Antibody Fv variants against an LSM domain-containing protein from Bacillales

Target sequence: MAELLSSYIGRQIEVYLPNQFLEGTLLSVGDNSFLLAVRNGSYVDPAETLTIFYENVEAVRVLSLATA

Starting Fv, numbered sequentially along each chain: VH: EVQLVESGGGLVQPGGSLRLSCAASGFTFSDYWMNWVRQAPGKGLEWVGQIQSKASGYTTHYAESVKGRFTISRDDSKNSLYLQMNSLKTEDTAVYYCARAGYSNKGLDYWGQGTTVTVSS VL: DIVMTQTPLSLSVTPGQPASISCKSSQSREIFNFKNMLNWVLQKPGQSPQRLIYEASKRFSGVPDRFSGSGSGTDFTLKISRVEAEDVGVYYCMQSLRPPTFGQGTKLEIK

The two are predicted to dock like this:
Amino acid sequence: MAELLSSYIGRQIEVYLPNQFLEGTLLSVGDNSFLLAVRNGSYVDPAETLTIFYENVEAVRVLSLATA
Amino acid sequence: EVQLVESGGGLVQPGGSLRLSCAASGFTFSDYWMNWVRQAPGKGLEWVGQIQSKASGYTTHYAESVKGRFTISRDDSKNSLYLQMNSLKTEDTAVYYCARAGYSNKGLDYWGQGTTVTVSS
Amino acid sequence: DIVMTQTPLSLSVTPGQPASISCKSSQSREIFNFKNMLNWVLQKPGQSPQRLIYEASKRFSGVPDRFSGSGSGTDFTLKISRVEAEDVGVYYCMQSLRPPTFGQGTKLEIK
Repeated sequence: MAELLSSYIGRQIEVYLPNQFLEGTLLSVGDNSFLLAVRNGSYVDPAETLTIFYENVEAVRVLSLATA
Repeated sequence: EVQLVESGGGLVQPGGSLRLSCAASGFTFSDYWMNWVRQAPGKGLEWVGQIQSKASGYTTHYAESVKGRFTISRDDSKNSLYLQMNSLKTEDTAVYYCARAGYSNKGLDYWGQGTTVTVSS
Repeated sequence: DIVMTQTPLSLSVTPGQPASISCKSSQSREIFNFKNMLNWVLQKPGQSPQRLIYEASKRFSGVPDRFSGSGSGTDFTLKISRVEAEDVGVYYCMQSLRPPTFGQGTKLEIK
């Protein structure tokens, strides 16, 4: 999993977890986890960095870059 | 026993509005993400939208075909899910189902009986 | 949006014989579906949909063991080892990435 995700560092991704959905920027990829910069949707809150462990990940979708 | 009961369907003209309700019982409603799914006459199932739990921030998402016209809300104190439908079109004619999202992304594990919306001039 | 394509769209089966339904996803190589977030539901005549299979292969409680699911990635299959009269209806696959989408349905009839 780490090698699959490493080529997408810096991309916006969707992360599907048990009873949770996150969208954010893939910051780095580790052996057992990766770091995700997320926003909670509030206009006042800064991005949070979360550690996401591979064992909890149900799916990941790499979002397309904006076109034009 | 998990039960979901939809109500509020009826006949409405194009451009009109209608509000659907779904009464939930038999589970801790506030813990679950809830969905609306519709089925046009003689057609397959189409996901309409979702509202997440309080723990997930009540975030909503909509199918592109209804975005900007439909609003999903919930009232956890009443164990109720709502669908506000505005600017209705004839293609919105369908049976509308309330469906519970199962834990660990188990899809839609319980469904109501549906309520019929007919949009006709 | 991910398009789910079911084949066949209709089948007629003699009671006691097997049935097989295919569901193919249009998901791209940039989607990594580690848990196979693919579900099967059945809509019996005149009824609302009901749950059958989650995570491609896991049966919900109360679902008979003659129903089995398999597949991963983009190709999924639902099999009924011995079709019974109560199995008639329309079978849908559903994927749970955003937005969730259904296959167009497979109508199972008894001949």

All structures and outcomes were computed predictions, and none was confirmed by experiment.

1. Light-chain Ile31, which rested against target Arg61, was swapped to Leu. With this swap, the target was predicted to find the Fv a far tighter partner, and the variant became the template, the design on which further swaps were made. Leu31 still met Arg61. Light-chain Phe32 reached target Leu5, and heavy-chain Ser56 and light-chain Asn36 hydrogen-bonded to the target backbone at Asn19 and Glu58, respectively, while light-chain Phe34 lost contacts. The gain may have come from the loop resettling.

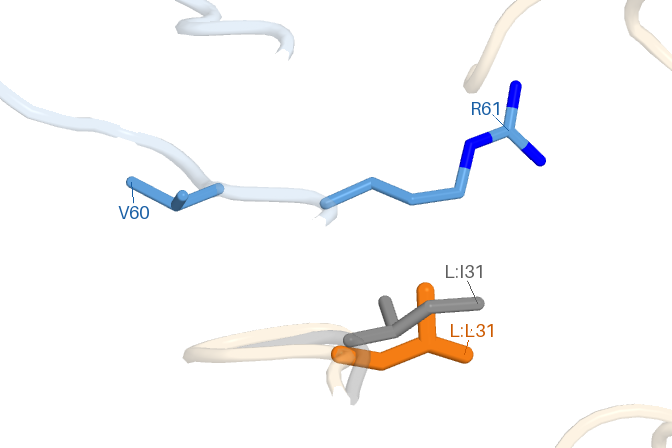
Light-chain Ile31 (gray) to Leu (orange), with target Val60 and Arg61 (blue). These views use one predicted model apiece and draw its polar contacts as dashes; a bond that most other predictions lack is treated as absent in the text.

2. Heavy-chain Trp33 to Pro was paired with light-chain Arg98 to Ser. Trp33 had covered target Asn19 and Gln20; Arg98 had lain against target Tyr16 and Phe21, its backbone hydrogen-bonded to Tyr16 and Arg61. The variant was dropped, with far worse predicted binding. It could not be placed reliably, perhaps because both swaps removed large contact surfaces.

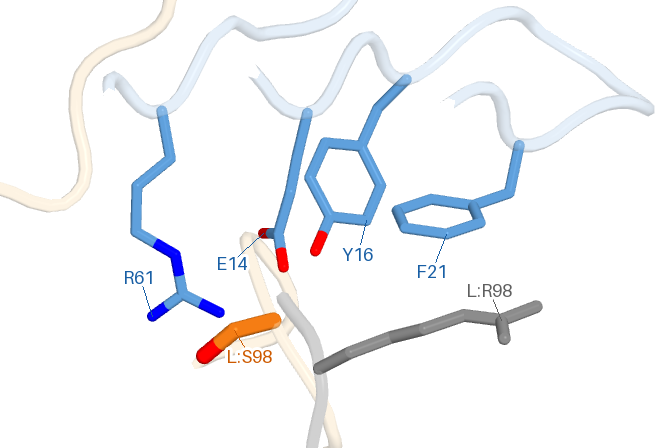
Light-chain Arg98 to Ser, overlaid on the template pose, with target Tyr16, Phe21 and Arg61.

3. Heavy-chain Tyr103, then without a consistent contact, was swapped to Lys, and light-chain Arg98, on target Tyr16 and Phe21, to Gly. This sequence was predicted to bind far more loosely. Its position was uncertain; glycine may have uncovered the aromatic pair and slackened the loop.

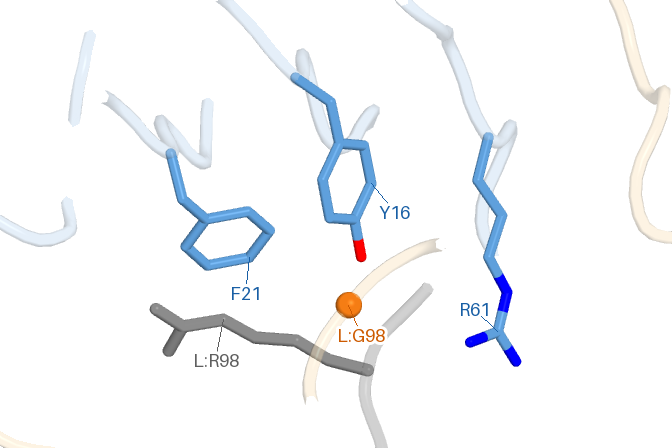
Light-chain Arg98 to Gly, with target Tyr16, Phe21 and Arg61.

4. Light-chain Asn33 to Ile accompanied Arg98 to Gly. Asn33 had only grazed target Met1 and Val57 through Ala59, whereas Arg98 had leaned on the target's aromatic pair. The target was expected to find this variant a far looser partner. No dependable arrangement emerged, and the recurring loss of Arg98 was a plausible but unisolated cause.

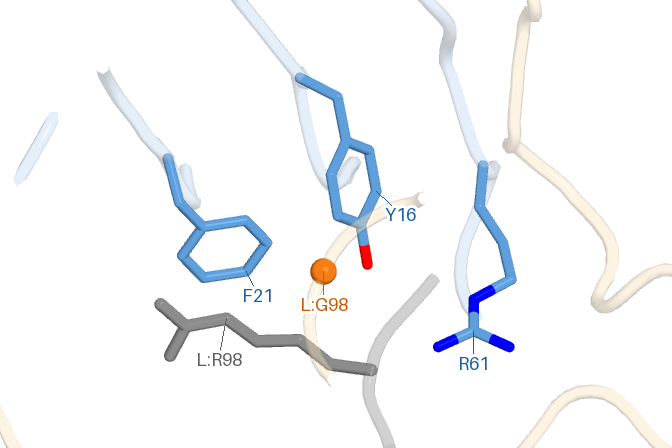
Light-chain Arg98 to Gly, overlaid on the template pose, with target Tyr16, Phe21 and Arg61.

5. Light-chain Glu30 was swapped to Pro. It had touched target Tyr8 and Val62, with a salt bridge to Arg11 and a backbone hydrogen bond to Val62. The variant was set aside, its modelled binding far worse. Pro30 kept all but the salt bridge, and the Fv shifted on the target; either change may have contributed.

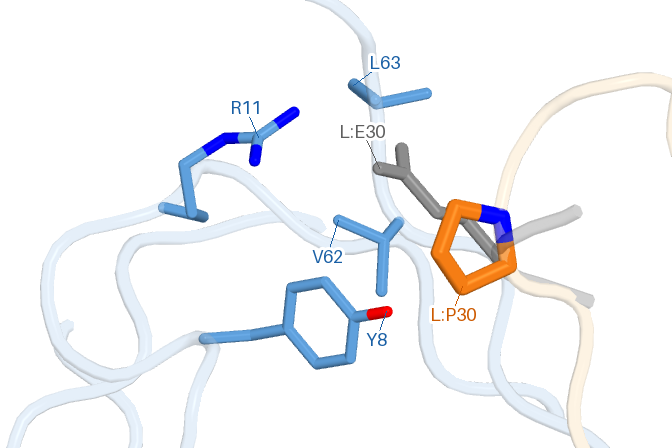
Light-chain Glu30 to Pro, with target Tyr8, Arg11 and Val62.

6. Heavy-chain Ser104 to Gly was combined with light-chain Phe32 to Tyr. Ser104 had brushed target Pro18 and Glu58; Phe32 had nestled among target Leu4, Leu5, Tyr8, Val60 and Val62, pairing backbones with Val60. The sequence bound far more loosely in the prediction. Its placement was unresolved, but a hydroxyl may have suited this hydrophobic patch poorly.

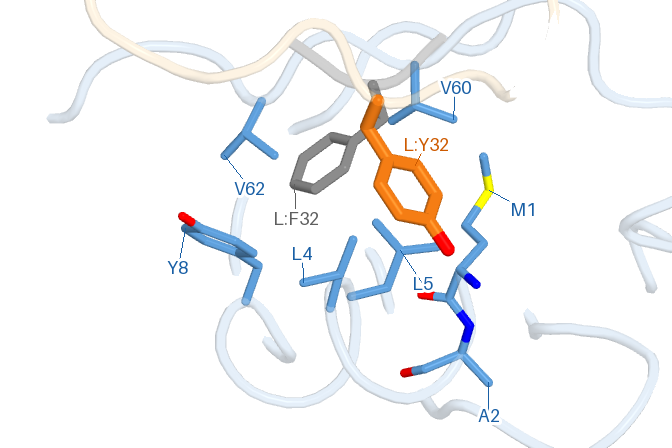
Light-chain Phe32 to Tyr, overlaid on the template pose, with target Leu4, Leu5, Tyr8 and Val60.

7. Heavy-chain Asn105, in marginal contact with target Pro18, was swapped to Gly, and light-chain Phe32, in the hydrophobic patch, to Asn. The target was predicted to find this Fv a much looser partner. No reliable complex resulted, possibly because a small polar amide could not replace the ring.

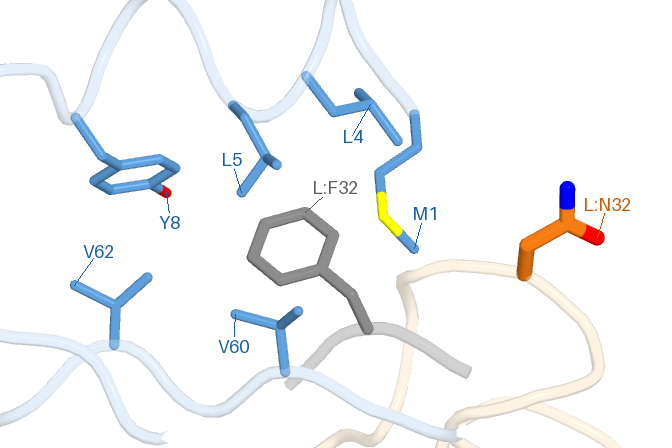
Light-chain Phe32 to Asn, overlaid on the template pose, with target Leu4, Leu5 and Val60.

8. Light-chain Phe32, on the same patch between target helix and strand, was swapped to Ile. The variant brought no clear gain or loss in predicted binding, and the template stood. Ile32 gave up target Tyr8 and Val62, reached Met1, and kept Leu4, Leu5 and the Val60 contacts. Hydrophobicity apparently mattered more than aromaticity.

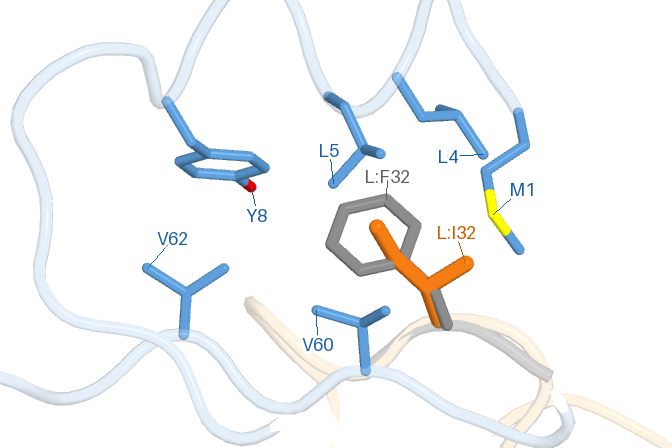
Light-chain Phe32 to Ile, with target Met1, Leu4, Leu5 and Val60.

9. Light-chain Gln27, which skimmed target Arg61, was swapped to Arg, and light-chain Phe32, on the hydrophobic patch, to Ser. The sequence was computed to bind far more loosely. Its contacts could not be assigned; lost nonpolar surface and repulsion from Arg61 were both possible causes.

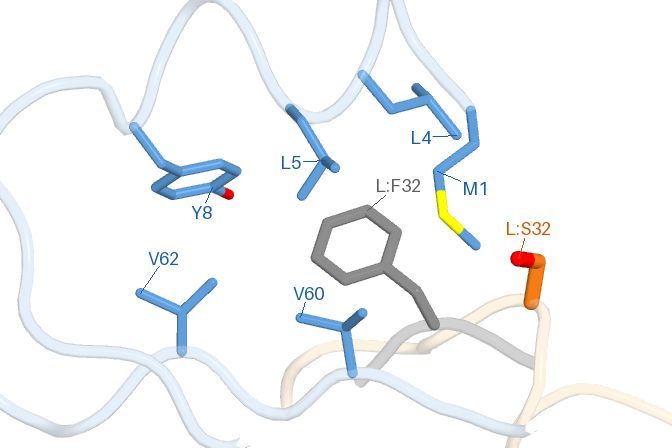
Light-chain Phe32 to Ser, overlaid on the template pose, with target Leu4, Leu5 and Val60.

10. Light-chain Met37, seated against target Tyr16 and Ala59, was swapped to Arg. The target was expected to find the result a far looser partner. No trustworthy placement was obtained, suggesting that this site could not accommodate a longer, charged side chain.

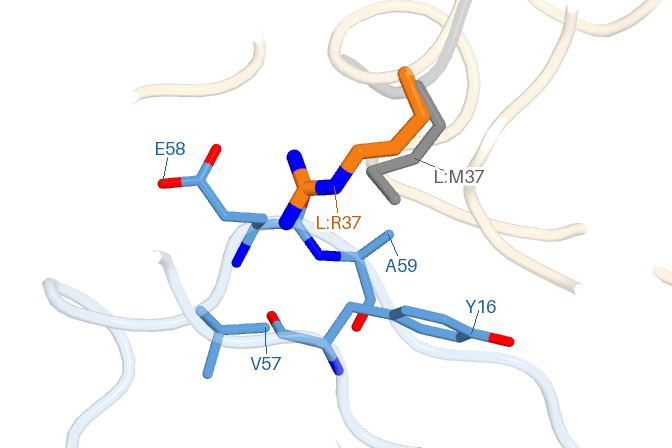
Light-chain Met37 to Arg, overlaid on the template pose, with target Tyr16 and Ala59.

11. Light-chain Glu30 to Pro was joined by Leu31 to Val. Glu30 had engaged target Tyr8, Arg11 and Val62, and Leu31 target Arg61. The variant was kept as the template, with better predicted binding. Pro30 held Tyr8 and Val62, Val31 held Arg61, and light-chain Arg29 gained target Val62 and Leu63, although light-chain Leu97 left Arg61. The Arg11 salt bridge was thus dispensable here. Only Val31 distinguished this variant from variant 5, so valine may have helped the loop accommodate proline.

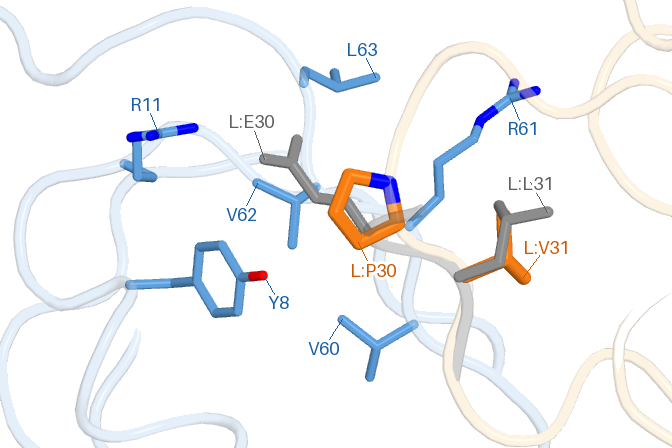
Light-chain Glu30 to Pro and Leu31 to Val, with target Tyr8, Arg11, Arg61 and Val62.

12. Heavy-chain Ser56 to Asn came with light-chain Arg29 to Met. Ser56 had scarcely reached target Asn19, while Arg29 had run along target Val62, Leu63 and Ser64. The sequence was predicted to bind far more loosely. Its orientation was doubtful; methionine may have lacked the polarity suited to this edge.

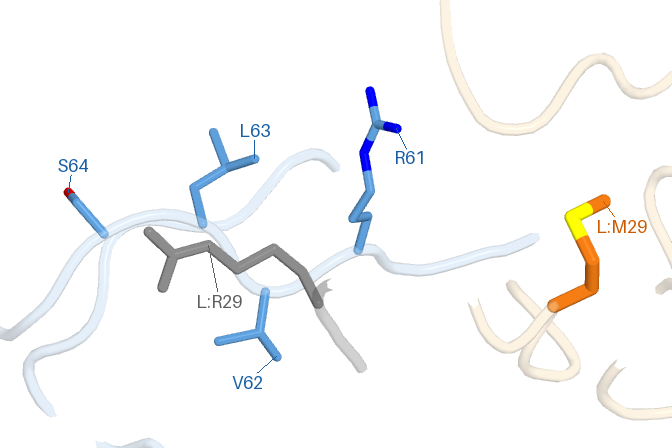
Light-chain Arg29 to Met, overlaid on the template pose, with target Val62, Leu63 and Ser64.

13. Heavy-chain Tyr103, now against target Asn19, was swapped to Lys, and light-chain Asn33, lightly touching target Met1 and Val57 through Ala59, to Ile. In the model, the target found this a far looser partner. No firm placement was available to explain why, but these swaps were unfavorable together even with light-chain Arg98 intact.

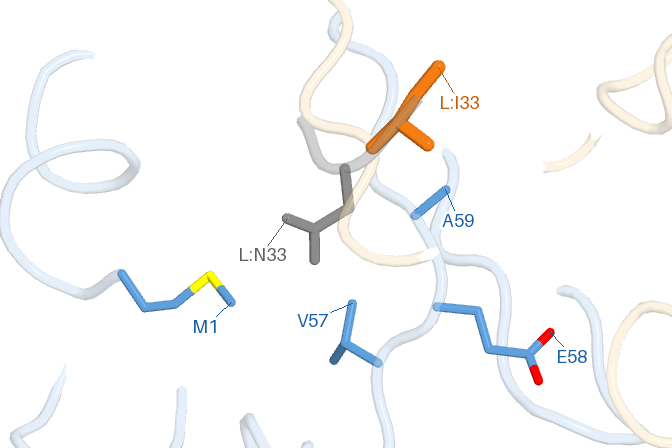
Light-chain Asn33 to Ile, with target Met1, Val57, Glu58 and Ala59.

14. Light-chain Pro30, on target Tyr8 and Val62, was swapped to Leu, and light-chain Arg98, on target Phe21 and hydrogen-bonded to Tyr16 and Arg61, to Gly. The variant was dropped for far worse predicted binding. The complex was poorly defined; both swaps may have made their loops more flexible.

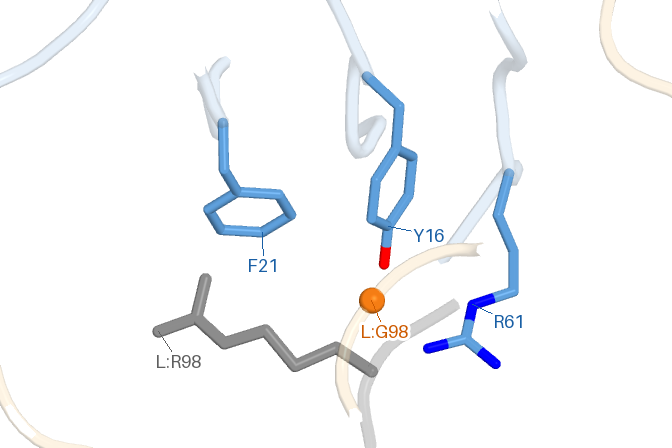
Light-chain Arg98 to Gly, overlaid on the template pose, with target Tyr16, Phe21 and Arg61.

15. Heavy-chain Tyr103, on target Asn19, was swapped to Arg, and light-chain Phe32, on target Met1, Leu4, Leu5, Tyr8 and Val60, to Trp. The sequence was modelled as binding far more loosely. It found no convincing position; tryptophan may have overfilled the patch, though losing Tyr103 could also have mattered.

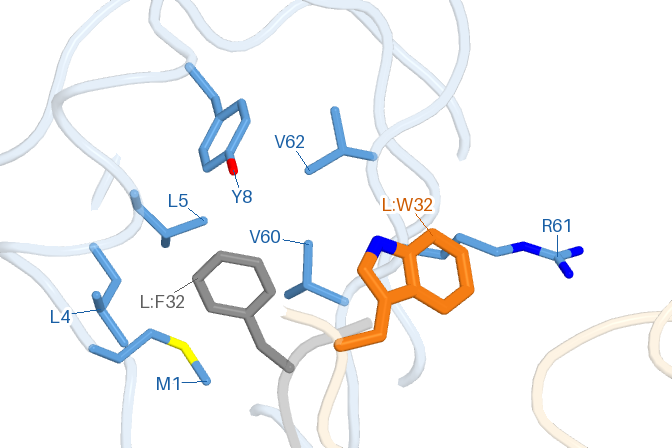
Light-chain Phe32 to Trp, overlaid on the template pose, with target Leu4, Leu5, Tyr8 and Val60.

16. Light-chain Arg29 to Glu was combined with Phe32 to Ile. Arg29 had followed target Val62 through Ser64, and Phe32 had occupied the hydrophobic patch. The target was predicted to find this variant a tighter partner, and it became the template. Glu29 formed a salt bridge with target Arg61, touched Leu63 and hydrogen-bonded to the Ser64 side chain and backbone. Ile32 retained the patch except Tyr8. Because Ile32 had been neutral in an earlier template, the new polar contacts were the likelier cause, although Glu29 was never tested alone.

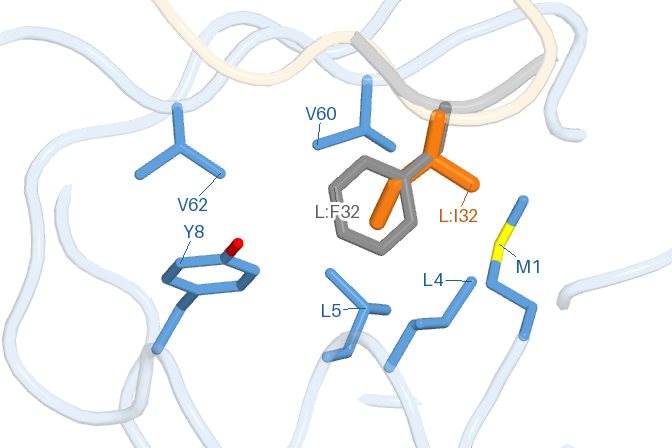
Light-chain Phe32 to Ile, with target Met1, Leu4, Leu5 and Val60.

17. Light-chain Asn33, at the fringe of target Met1 and Val57 through Ala59, was swapped to Lys, and light-chain Leu97, on target Tyr16, to Phe. The variant was dropped, with worse predicted binding. Lys33 met target Met1 and Glu58 and hydrogen-bonded to the Val57 backbone, while Phe97 added target Ala59 and Arg61. However, light-chain Glu29 and Ile32 no longer pressed against Arg61 and Met1, respectively, suggesting that the larger residues crowded them.

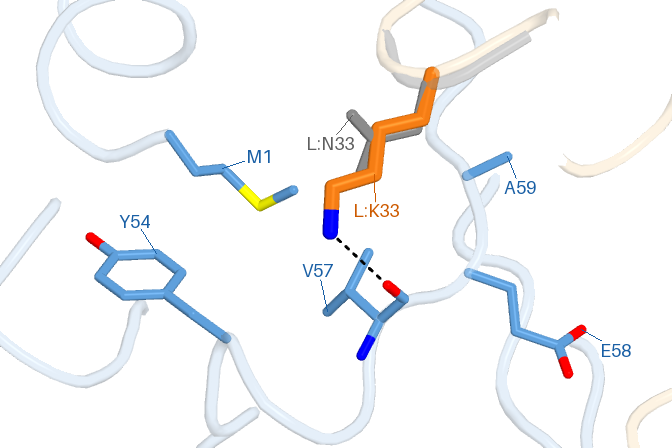
Light-chain Asn33 to Lys, with target Met1, Val57 and Glu58.

The best design was variant 16, predicted to bind far better than the starting Fv. It carried light-chain Arg29 to Glu, Glu30 to Pro, Ile31 to Val and Phe32 to Ile.

Final Fv: VH: EVQLVESGGGLVQPGGSLRLSCAASGFTFSDYWMNWVRQAPGKGLEWVGQIQSKASGYTTHYAESVKGRFTISRDDSKNSLYLQMNSLKTEDTAVYYCARAGYSNKGLDYWGQGTTVTVSS VL: DIVMTQTPLSLSVTPGQPASISCKSSQSEPVINFKNMLNWVLQKPGQSPQRLIYEASKRFSGVPDRFSGSGSGTDFTLKISRVEAEDVGVYYCMQSLRPPTFGQGTKLEIK

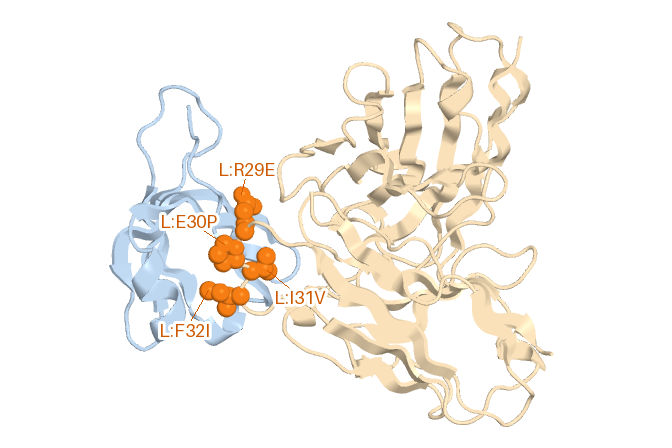
The final complex, with the target pale blue, the Fv pale orange and side chains differing from the start as orange spheres.

The predictions favored a first light-chain loop that paired its backbone with target Val60 and Val62. Along it, they favored an acid at 29 facing target Arg61 and Ser64, proline at 30 when valine followed at 31, and Ile or Phe at 32 against the hydrophobic patch. Light-chain Met37 and Leu97 supplied nonpolar contact with target Tyr16, and the long light-chain Arg98 spanned Tyr16 and Phe21. The aromatic heavy-chain Trp33 and Tyr103 covered target Asn19.

The predictions disfavored light-chain Arg37, and Pro30 beside Leu31. On the evidence of paired swaps only, they also disfavored polar or oversized residues at light-chain 32, small ones at light-chain 98, basic ones at heavy-chain 103, and added bulk at light-chain 33 and 97, even where it made new contacts.